The target is the epsilon chain of ATP synthase from Verrucomicrobiota, or possibly one domain of it. The binder is a nanobody of 118 residues.

Target sequence: MRVFSLIVRDPTHVIRRDDVVSFVGADASGSFGILAGHERFLTSLRFGLARFRIAGDDGINYLALASGLLSFRENTATICTQHFFLDRDRDRIAQALEGEIKREEADLREMHTIARNLEREMLRRLWELGRTAPRRVL

Starting nanobody: QVQLQESGGGLVQPGGSLRLSCAASGSSSLDVITGWYRQVPGKERELVATITRTDNQDFADSARGRFTISRGNAKNTVYLQMNNLKPEDTAVYYCWSEDPWSLLGETWGQGTQVTVSS

The two are predicted to dock like this:
Amino acid sequence: MRVFSLIVRDPTHVIRRDDVVSFVGADASGSFGILAGHERFLTSLRFGLARFRIAGDDGINYLALASGLLSFRENTATICTQHFFLDRDRDRIAQALEGEIKREEADLREMHTIARNLEREMLRRLWELGRTAPRRVL
Amino acid sequence: QVQLQESGGGLVQPGGSLRLSCAASGSSSLDVITGWYRQVPGKERELVATITRTDNQDFADSARGRFTISRGNAKNTVYLQMNNLKPEDTAVYYCWSEDPWSLLGETWGQGTQVTVSS
Repeated sequence: MRVFSLIVRDPTHVIRRDDVVSFVGADASGSFGILAGHERFLTSLRFGLARFRIAGDDGINYLALASGLLSFRENTATICTQHFFLDRDRDRIAQALEGEIKREEADLREMHTIARNLEREMLRRLWELGRTAPRRVL
Repeated sequence: QVQLQESGGGLVQPGGSLRLSCAASGSSSLDVITGWYRQVPGKERELVATITRTDNQDFADSARGRFTISRGNAKNTVYLQMNNLKPEDTAVYYCWSEDPWSLLGETWGQGTQVTVSS
């Protein structure tokens, strides 16, 4: 079986494997597979689990991802993502994925809190301006 | 639940041809990665051929140029056309697929015997 290269990057880490025989990921169309010599393409990976196999090894390598972009060209799959975890142990990778889900939920809640506090402060300042003589800067 | 059923095996003379079929039942399709392994008793399984949804294909060196792989129209069938068969192609042939619904990530058929002998 032919091999291709897989590069996975986030802001702080990069991995490279040059002995990959198959990759399975998921995008908006569902699950898809890549073998060596795939035509050039680009897709947006869903948050979740991907996996790949290497030559001479019957095990699965699990890749837990935040959302990202996958580009395939010149027999190389390149993934750019915010966070990733790589493990051969299914239970450890499931824990890593659950931890990432909890982090994403916490970040979203924080963003909502910040937005609400900013909205409240803006409304308070508009109330203060409306209770005094009108002032316009043109 | 996904199940894979192979058919088309049998006895054939050297230089002959066979067409293996793999049909998926249940709620899955064979359009992620699907392919064929073969196993001679007492040896490890050998990956023979693979195919994806986009018709991305690969073959073992021992099969390249003699075997072809194709998908049926309905996404639930994959075929292995084996031409110019040799005695060393004698094995049990297993259909397998990457299964997004399986916790193990793959599903296997029960196997079909291919025997190449005069």

The site spans strand residues S22 to A26, S31 to I34, F41, L49 to R51 and R53, along with loop residues M1, R2, S29 and L35 to H38. Numbering runs sequentially along each chain and follows no antibody scheme. Substitutions are always in the nanobody, and the starting sequence is the first lead. All structures and outcomes here are computed, with nothing measured.

## Design 1

What does I33->D/D99->G, in CDR1 and CDR3, do?

Result: It is predicted to be highly deleterious, and no reliable pose emerges. In the lead, I33 rests against target V24, G33 and L35, where a charged aspartate would probably be costly to bury. D99 only grazes target R51, but glycine could loosen the loop, so either change may contribute.

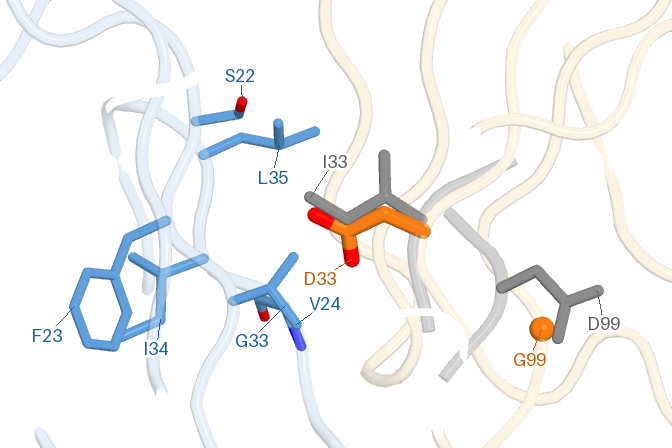
I33->D/D99->G laid onto the lead's pose near target V24, G33 and L35, with old side chains gray, new ones orange and target residues blue. Throughout, dashed lines are the polar contacts of just the one model drawn; the text counts only contacts that most of the models share.

## Design 2

How does Q57->T/E98->D, in CDR2 and CDR3, fare?

Result: It ranks far worse, with an uncertain pose. Q57 hydrogen-bonds to target R2 through its backbone, while E98 lies against target V24 and forms salt bridges with target R51 and R53. Aspartate keeps the charge but may be too short to reach both arginines.

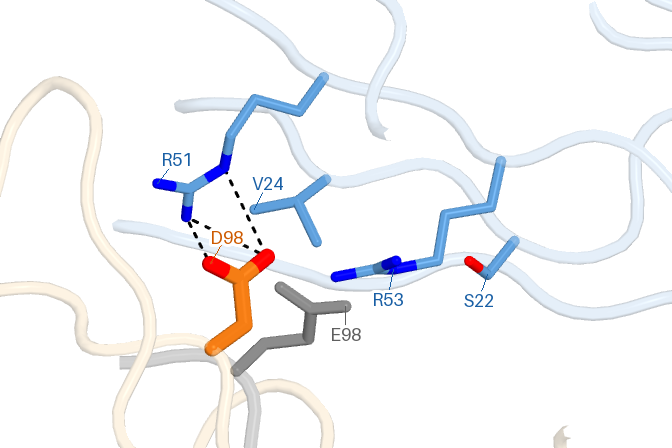
E98->D beside target S22, V24, R51 and R53.

## Design 3

What follows from N56->K/D58->Y, both in CDR2?

Result: The pair is predicted to be very damaging, and the nanobody cannot be placed reliably. N56 hydrogen-bonds to the backbone of target L35 and A36. D58 contacts target M1 and holds target R2 by a salt bridge and a hydrogen bond. Lysine probably cannot copy asparagine's short-range bonds, and tyrosine gives up the charge pairing.

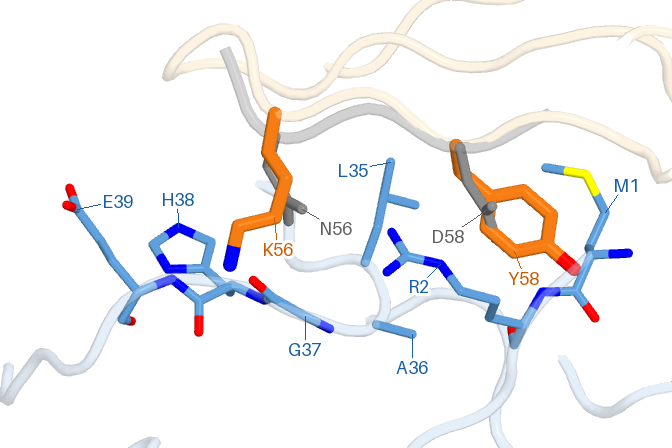
N56->K/D58->Y laid onto the lead's pose near target M1, R2, L35, A36 and H38.

## Design 4

How does I51->F/T54->S in CDR2 compare with the lead?

Result: It ranks much worse. Position 51 only brushes target L35 with either side chain, while S54 loses threonine's hydrogen bond to target H38. Framework R64 now touches target R2, but I33 leaves target L35 and G105 loses its backbone bond to target R51. These scattered changes suggest a shifted fit.

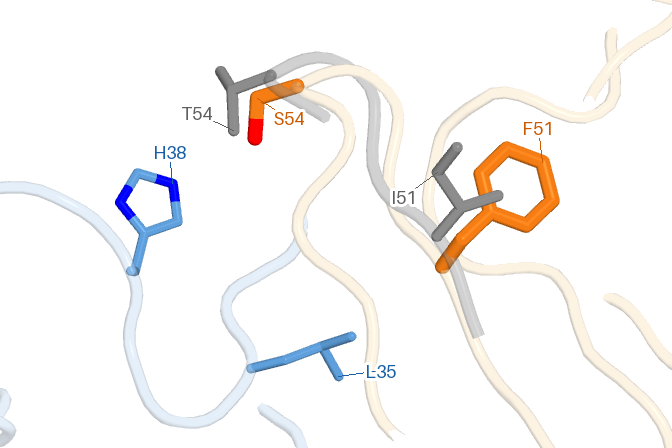
I51->F/T54->S near target L35 and H38.

## Design 5

What is the effect of V32->D/R53->V, in CDR1 and CDR2?

Result: The prediction is strongly deleterious, with no dependable pose. V32 nestles against target V24, S31 and F32, and the nanobody's R53 hydrogen-bonds to the backbone of target S31. The pair puts charge on a largely nonpolar patch and removes a hydrogen-bond donor, and either could explain the loss.

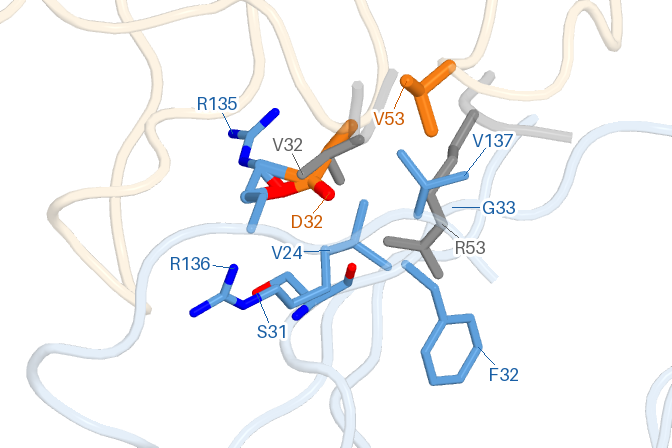
V32->D/R53->V beside target V24, S31, F32 and G33.

## Design 6

What happens with L103->Y/G105->M in CDR3?

Result: This design ranks far worse, and its placement is unclear. Both original residues bond through their backbones, L103 to target R90 and G105 to target R51. Larger side chains may disturb the loop shape those bonds need, especially where glycine is replaced.

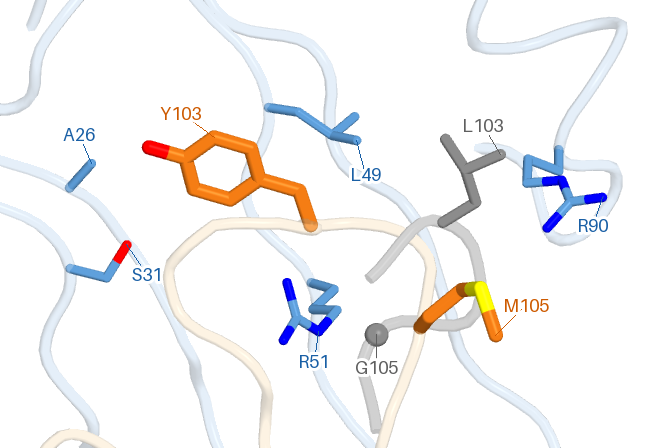
L103->Y/G105->M laid onto the lead's pose near target L49, R51 and R90.

## Design 7

What does Q57->T do alone?

Result: It is predicted to be deleterious. T57 keeps the backbone hydrogen bond to target R2, so the contacts do not explain the drop. The penalty is smaller than in design 2, suggesting that E98->D adds harm there.

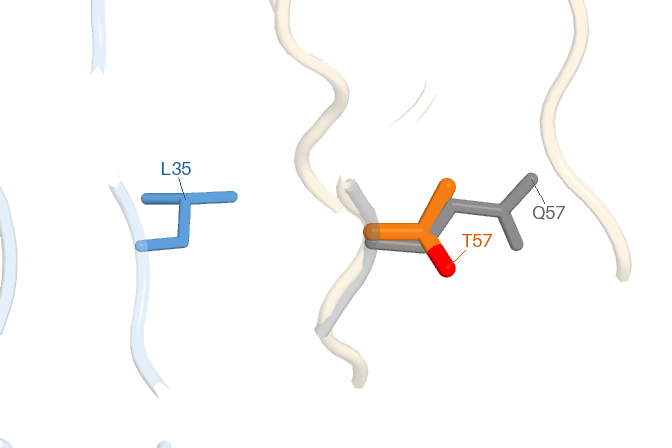
Q57->T with target L35 nearby.

## Design 8

Where does G105->W/E106->Q in CDR3 rank?

Result: It ranks much worse than the lead. W105 loses glycine's backbone bond to target R51 and finds no lasting partner. Q106 touches and hydrogen-bonds to target R53, but cannot form glutamate's salt bridge. L104 gains contact with target R90 as L103 loses its bond there, which hints at a displaced loop.

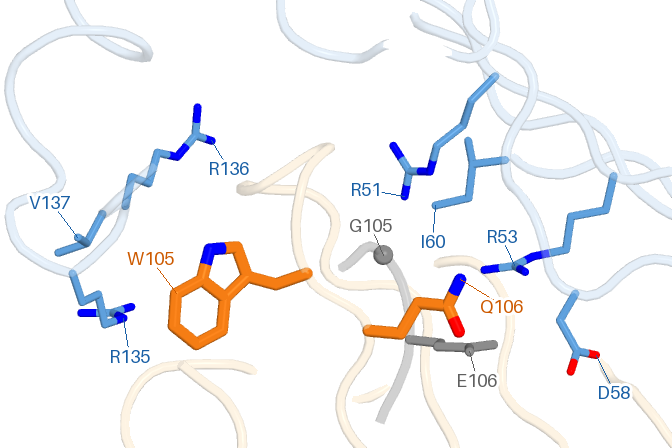
G105->W/E106->Q near target R51 and R53.

## Design 9

How does the single CDR1 substitution V32->F fare?

Result: It is predicted to be severely damaging, leaving no trustworthy pose. Phenylalanine is hydrophobic like valine, so the likely problem is shape: the space against target V24, S31 and F32 seems too tight for a ring.

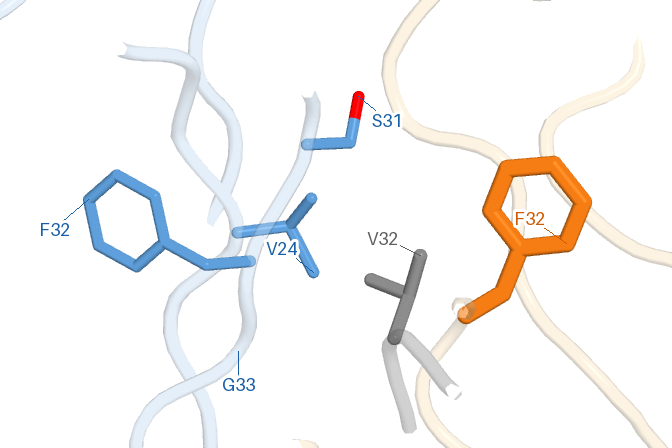
V32->F laid onto the lead's pose beside target V24, S31, F32 and G33.

## Design 10

What comes of P100->G/L104->Q in CDR3?

Result: It ranks worse. Both positions touch the target only lightly, before and after. New backbone bonds link D99 and S102 to target R51, and L103 to target Y62. However, I33 loses target L35, T54 its bond to target H38, and L103 its bond to target R90. Removing proline may let the loop rearrange at the expense of other contacts.

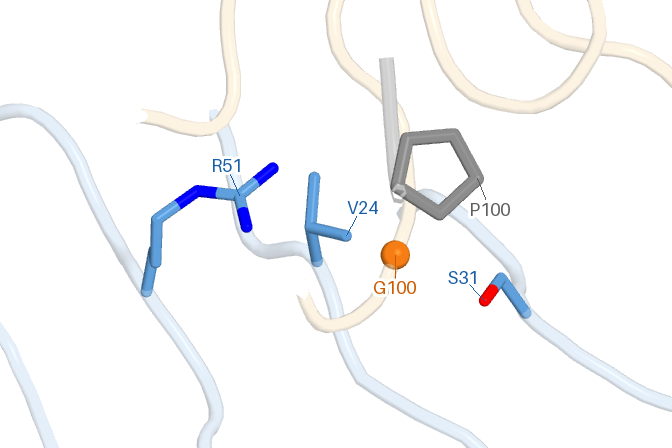
P100->G near target V24, S31 and R51.

## Design 11

What does W101->N in CDR3 do?

Result: It is predicted to be beneficial and becomes the current lead. Neither residue makes a stable target contact, so the contacts offer no explanation. Possibly a small polar side chain suits this loop position better than a large unpartnered ring.

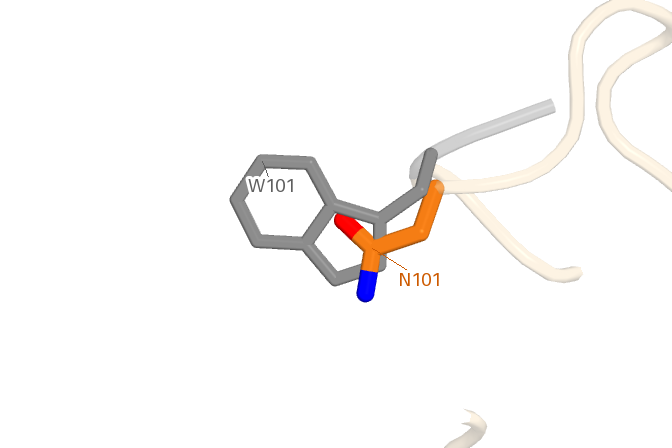
W101->N, with no target residue close enough to be drawn.

## Design 12

How does I33->R/I51->V, in CDR1 and CDR2, compare?

Result: It ranks far worse than the current lead and yields no reliable pose. I51 has only marginal contact with target L35, so suspicion falls more on position 33. There a long, charged arginine replaces the isoleucine covering target V24, G33 and L35.

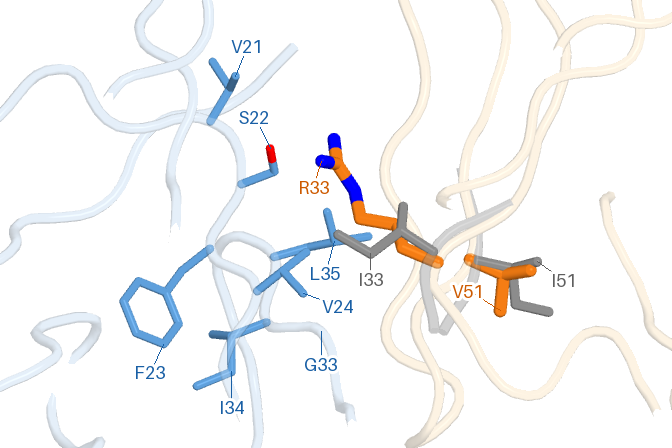
I33->R/I51->V laid onto the lead's pose near target V24, G33 and L35.

## Design 13

What about I33->Y/F59->K, in the same two loops?

Result: The pair is predicted to be highly deleterious, with the pose unresolved. F59 merely skims target M1, whereas tyrosine may be too bulky for isoleucine's place over target G33. Every replacement of I33 so far accompanies a large loss, although none is tested alone.

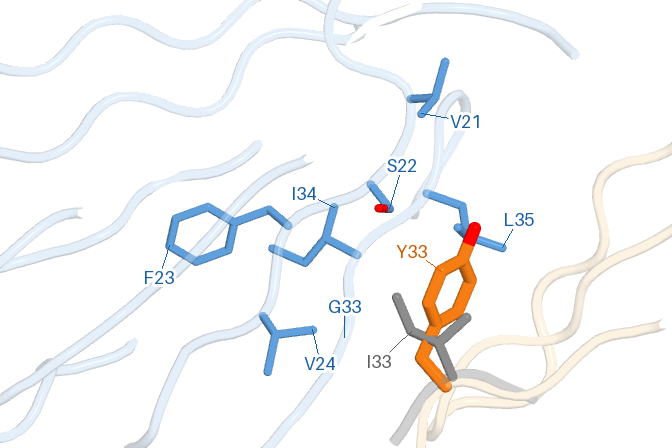
I33->Y laid onto the lead's pose beside target V24, G33 and L35.

## Design 14

What is the outcome of T54->Y/S102->D, in CDR2 and CDR3?

Result: It is predicted to be advantageous, and both substitutions join N101 in the current lead. Y54 trades the hydrogen bond to target H38 for packing against both H38 and F41, plausible partners for an aromatic ring. D102 lightly touches target R51, where serine had no lasting contact, and its charge may suit that neighbor. T52 also gains contact with target G33. Neither substitution can be credited alone.

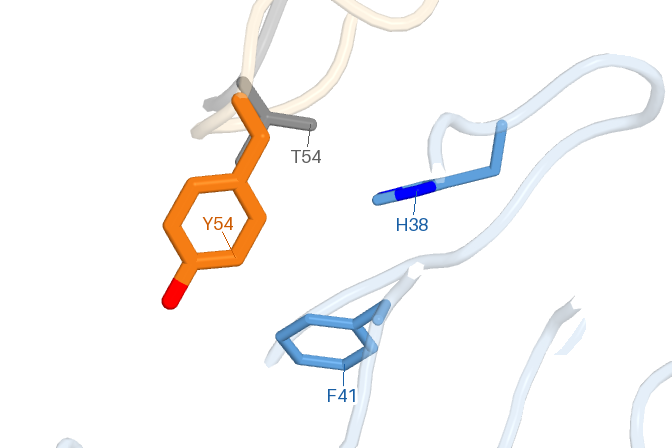
T54->Y beside target H38 and F41.

## Design 15

How does V32->I/D99->A, in CDR1 and CDR3, fare?

Result: It ranks better, and both changes pass into the current lead. I32 keeps valine's contacts with target V24, S31 and F32, perhaps filling the space more fully. A99 retains the backbone bond that D99 makes to target R51 in the previous lead. N101 gains hydrogen bonds to target S31 and the backbone of target L49, while P100 loses its bond to target S31 and T52 leaves target G33. The gain could come from either substitution or both.

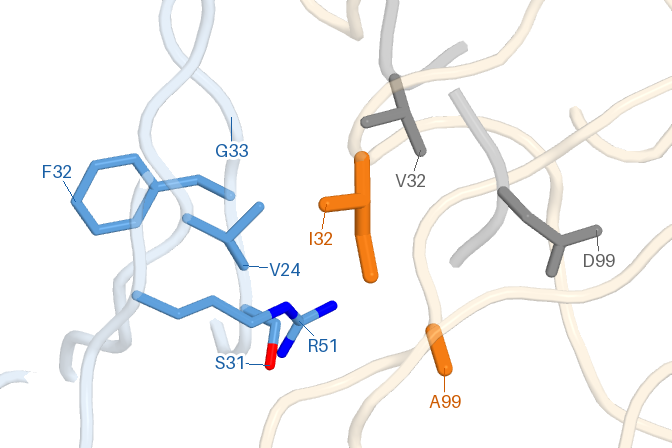
V32->I/D99->A near target V24, S31, F32 and R51.

## Design 16

What does L104->I in CDR3 do?

Result: It is predicted to be damaging. In the current lead L104 rests on target L49, but isoleucine makes no lasting contact. D102 now touches that leucine, and N101 loses its bonds to target S31 and L49. Branching closer to the backbone may alter the loop's shape.

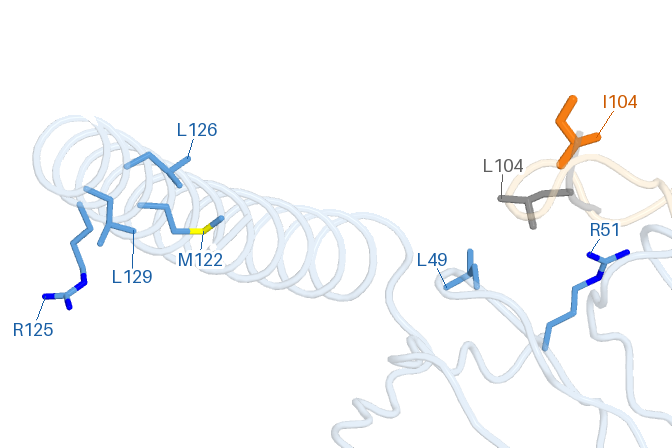
L104->I near target L49 and R51.

## Design 17

What follows from I32->D/A99->S, in CDR1 and CDR3?

Result: It ranks far worse. D32 touches and hydrogen-bonds to target S31 but gives up target V24 and F32. S99 loses the backbone bond to target R51, and N101 again loses its bonds to target S31 and L49. As in design 5, aspartate seems a poor match for this patch, though serine may share the blame.

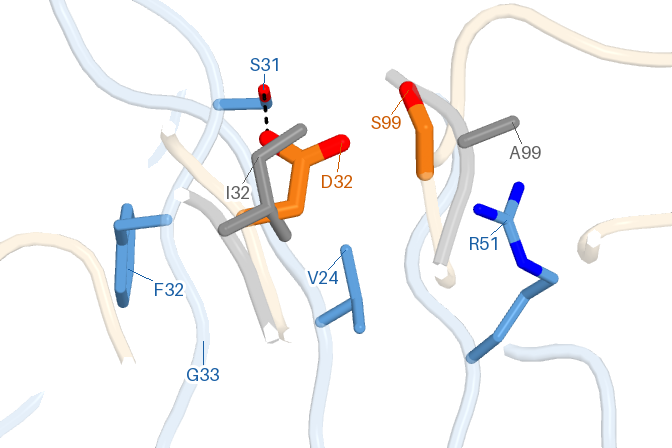
I32->D/A99->S beside target V24, S31, F32 and R51.

## The final design

Design 15 is the best overall, carrying V32->I/T54->Y/D99->A/W101->N/S102->D. It ranks far better than the start, and its interface is predicted with confidence.

Final nanobody: QVQLQESGGGLVQPGGSLRLSCAASGSSSLDIITGWYRQVPGKERELVATITRYDNQDFADSARGRFTISRGNAKNTVYLQMNNLKPEDTAVYYCWSEAPNDLLGETWGQGTQVTVSS

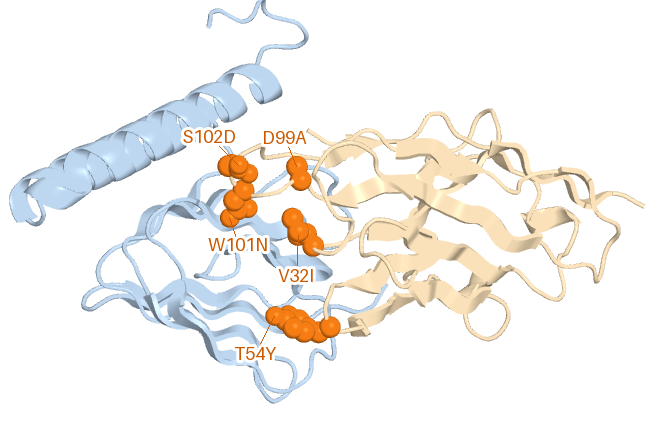
The final complex, with the target pale blue, the nanobody pale orange and side chains that differ from the start as orange spheres.

## What this target wants

The predictions favor branched aliphatic residues at nanobody positions 32 and 33, covering target V24, F32, G33 and L35. The best design has isoleucine at both, and every design with a charge or ring at either ranks far worse.

In CDR2, they favor tyrosine at 54 against target H38 and F41, hydrogen-bond donors R53 and N56 facing the target backbone, glutamine over threonine at 57, and acidic D58 beside target R2.

In CDR3, they favor glutamates at 98 and 106 for the target's R51 and R53, asparagine at 101, and leucine at 104 against target L49. A99 and G105 bond to target R51 through their backbones, so bulk at 105 and changes that reshape this loop look best avoided. Much of this evidence comes from paired substitutions, which leaves individual preferences less certain.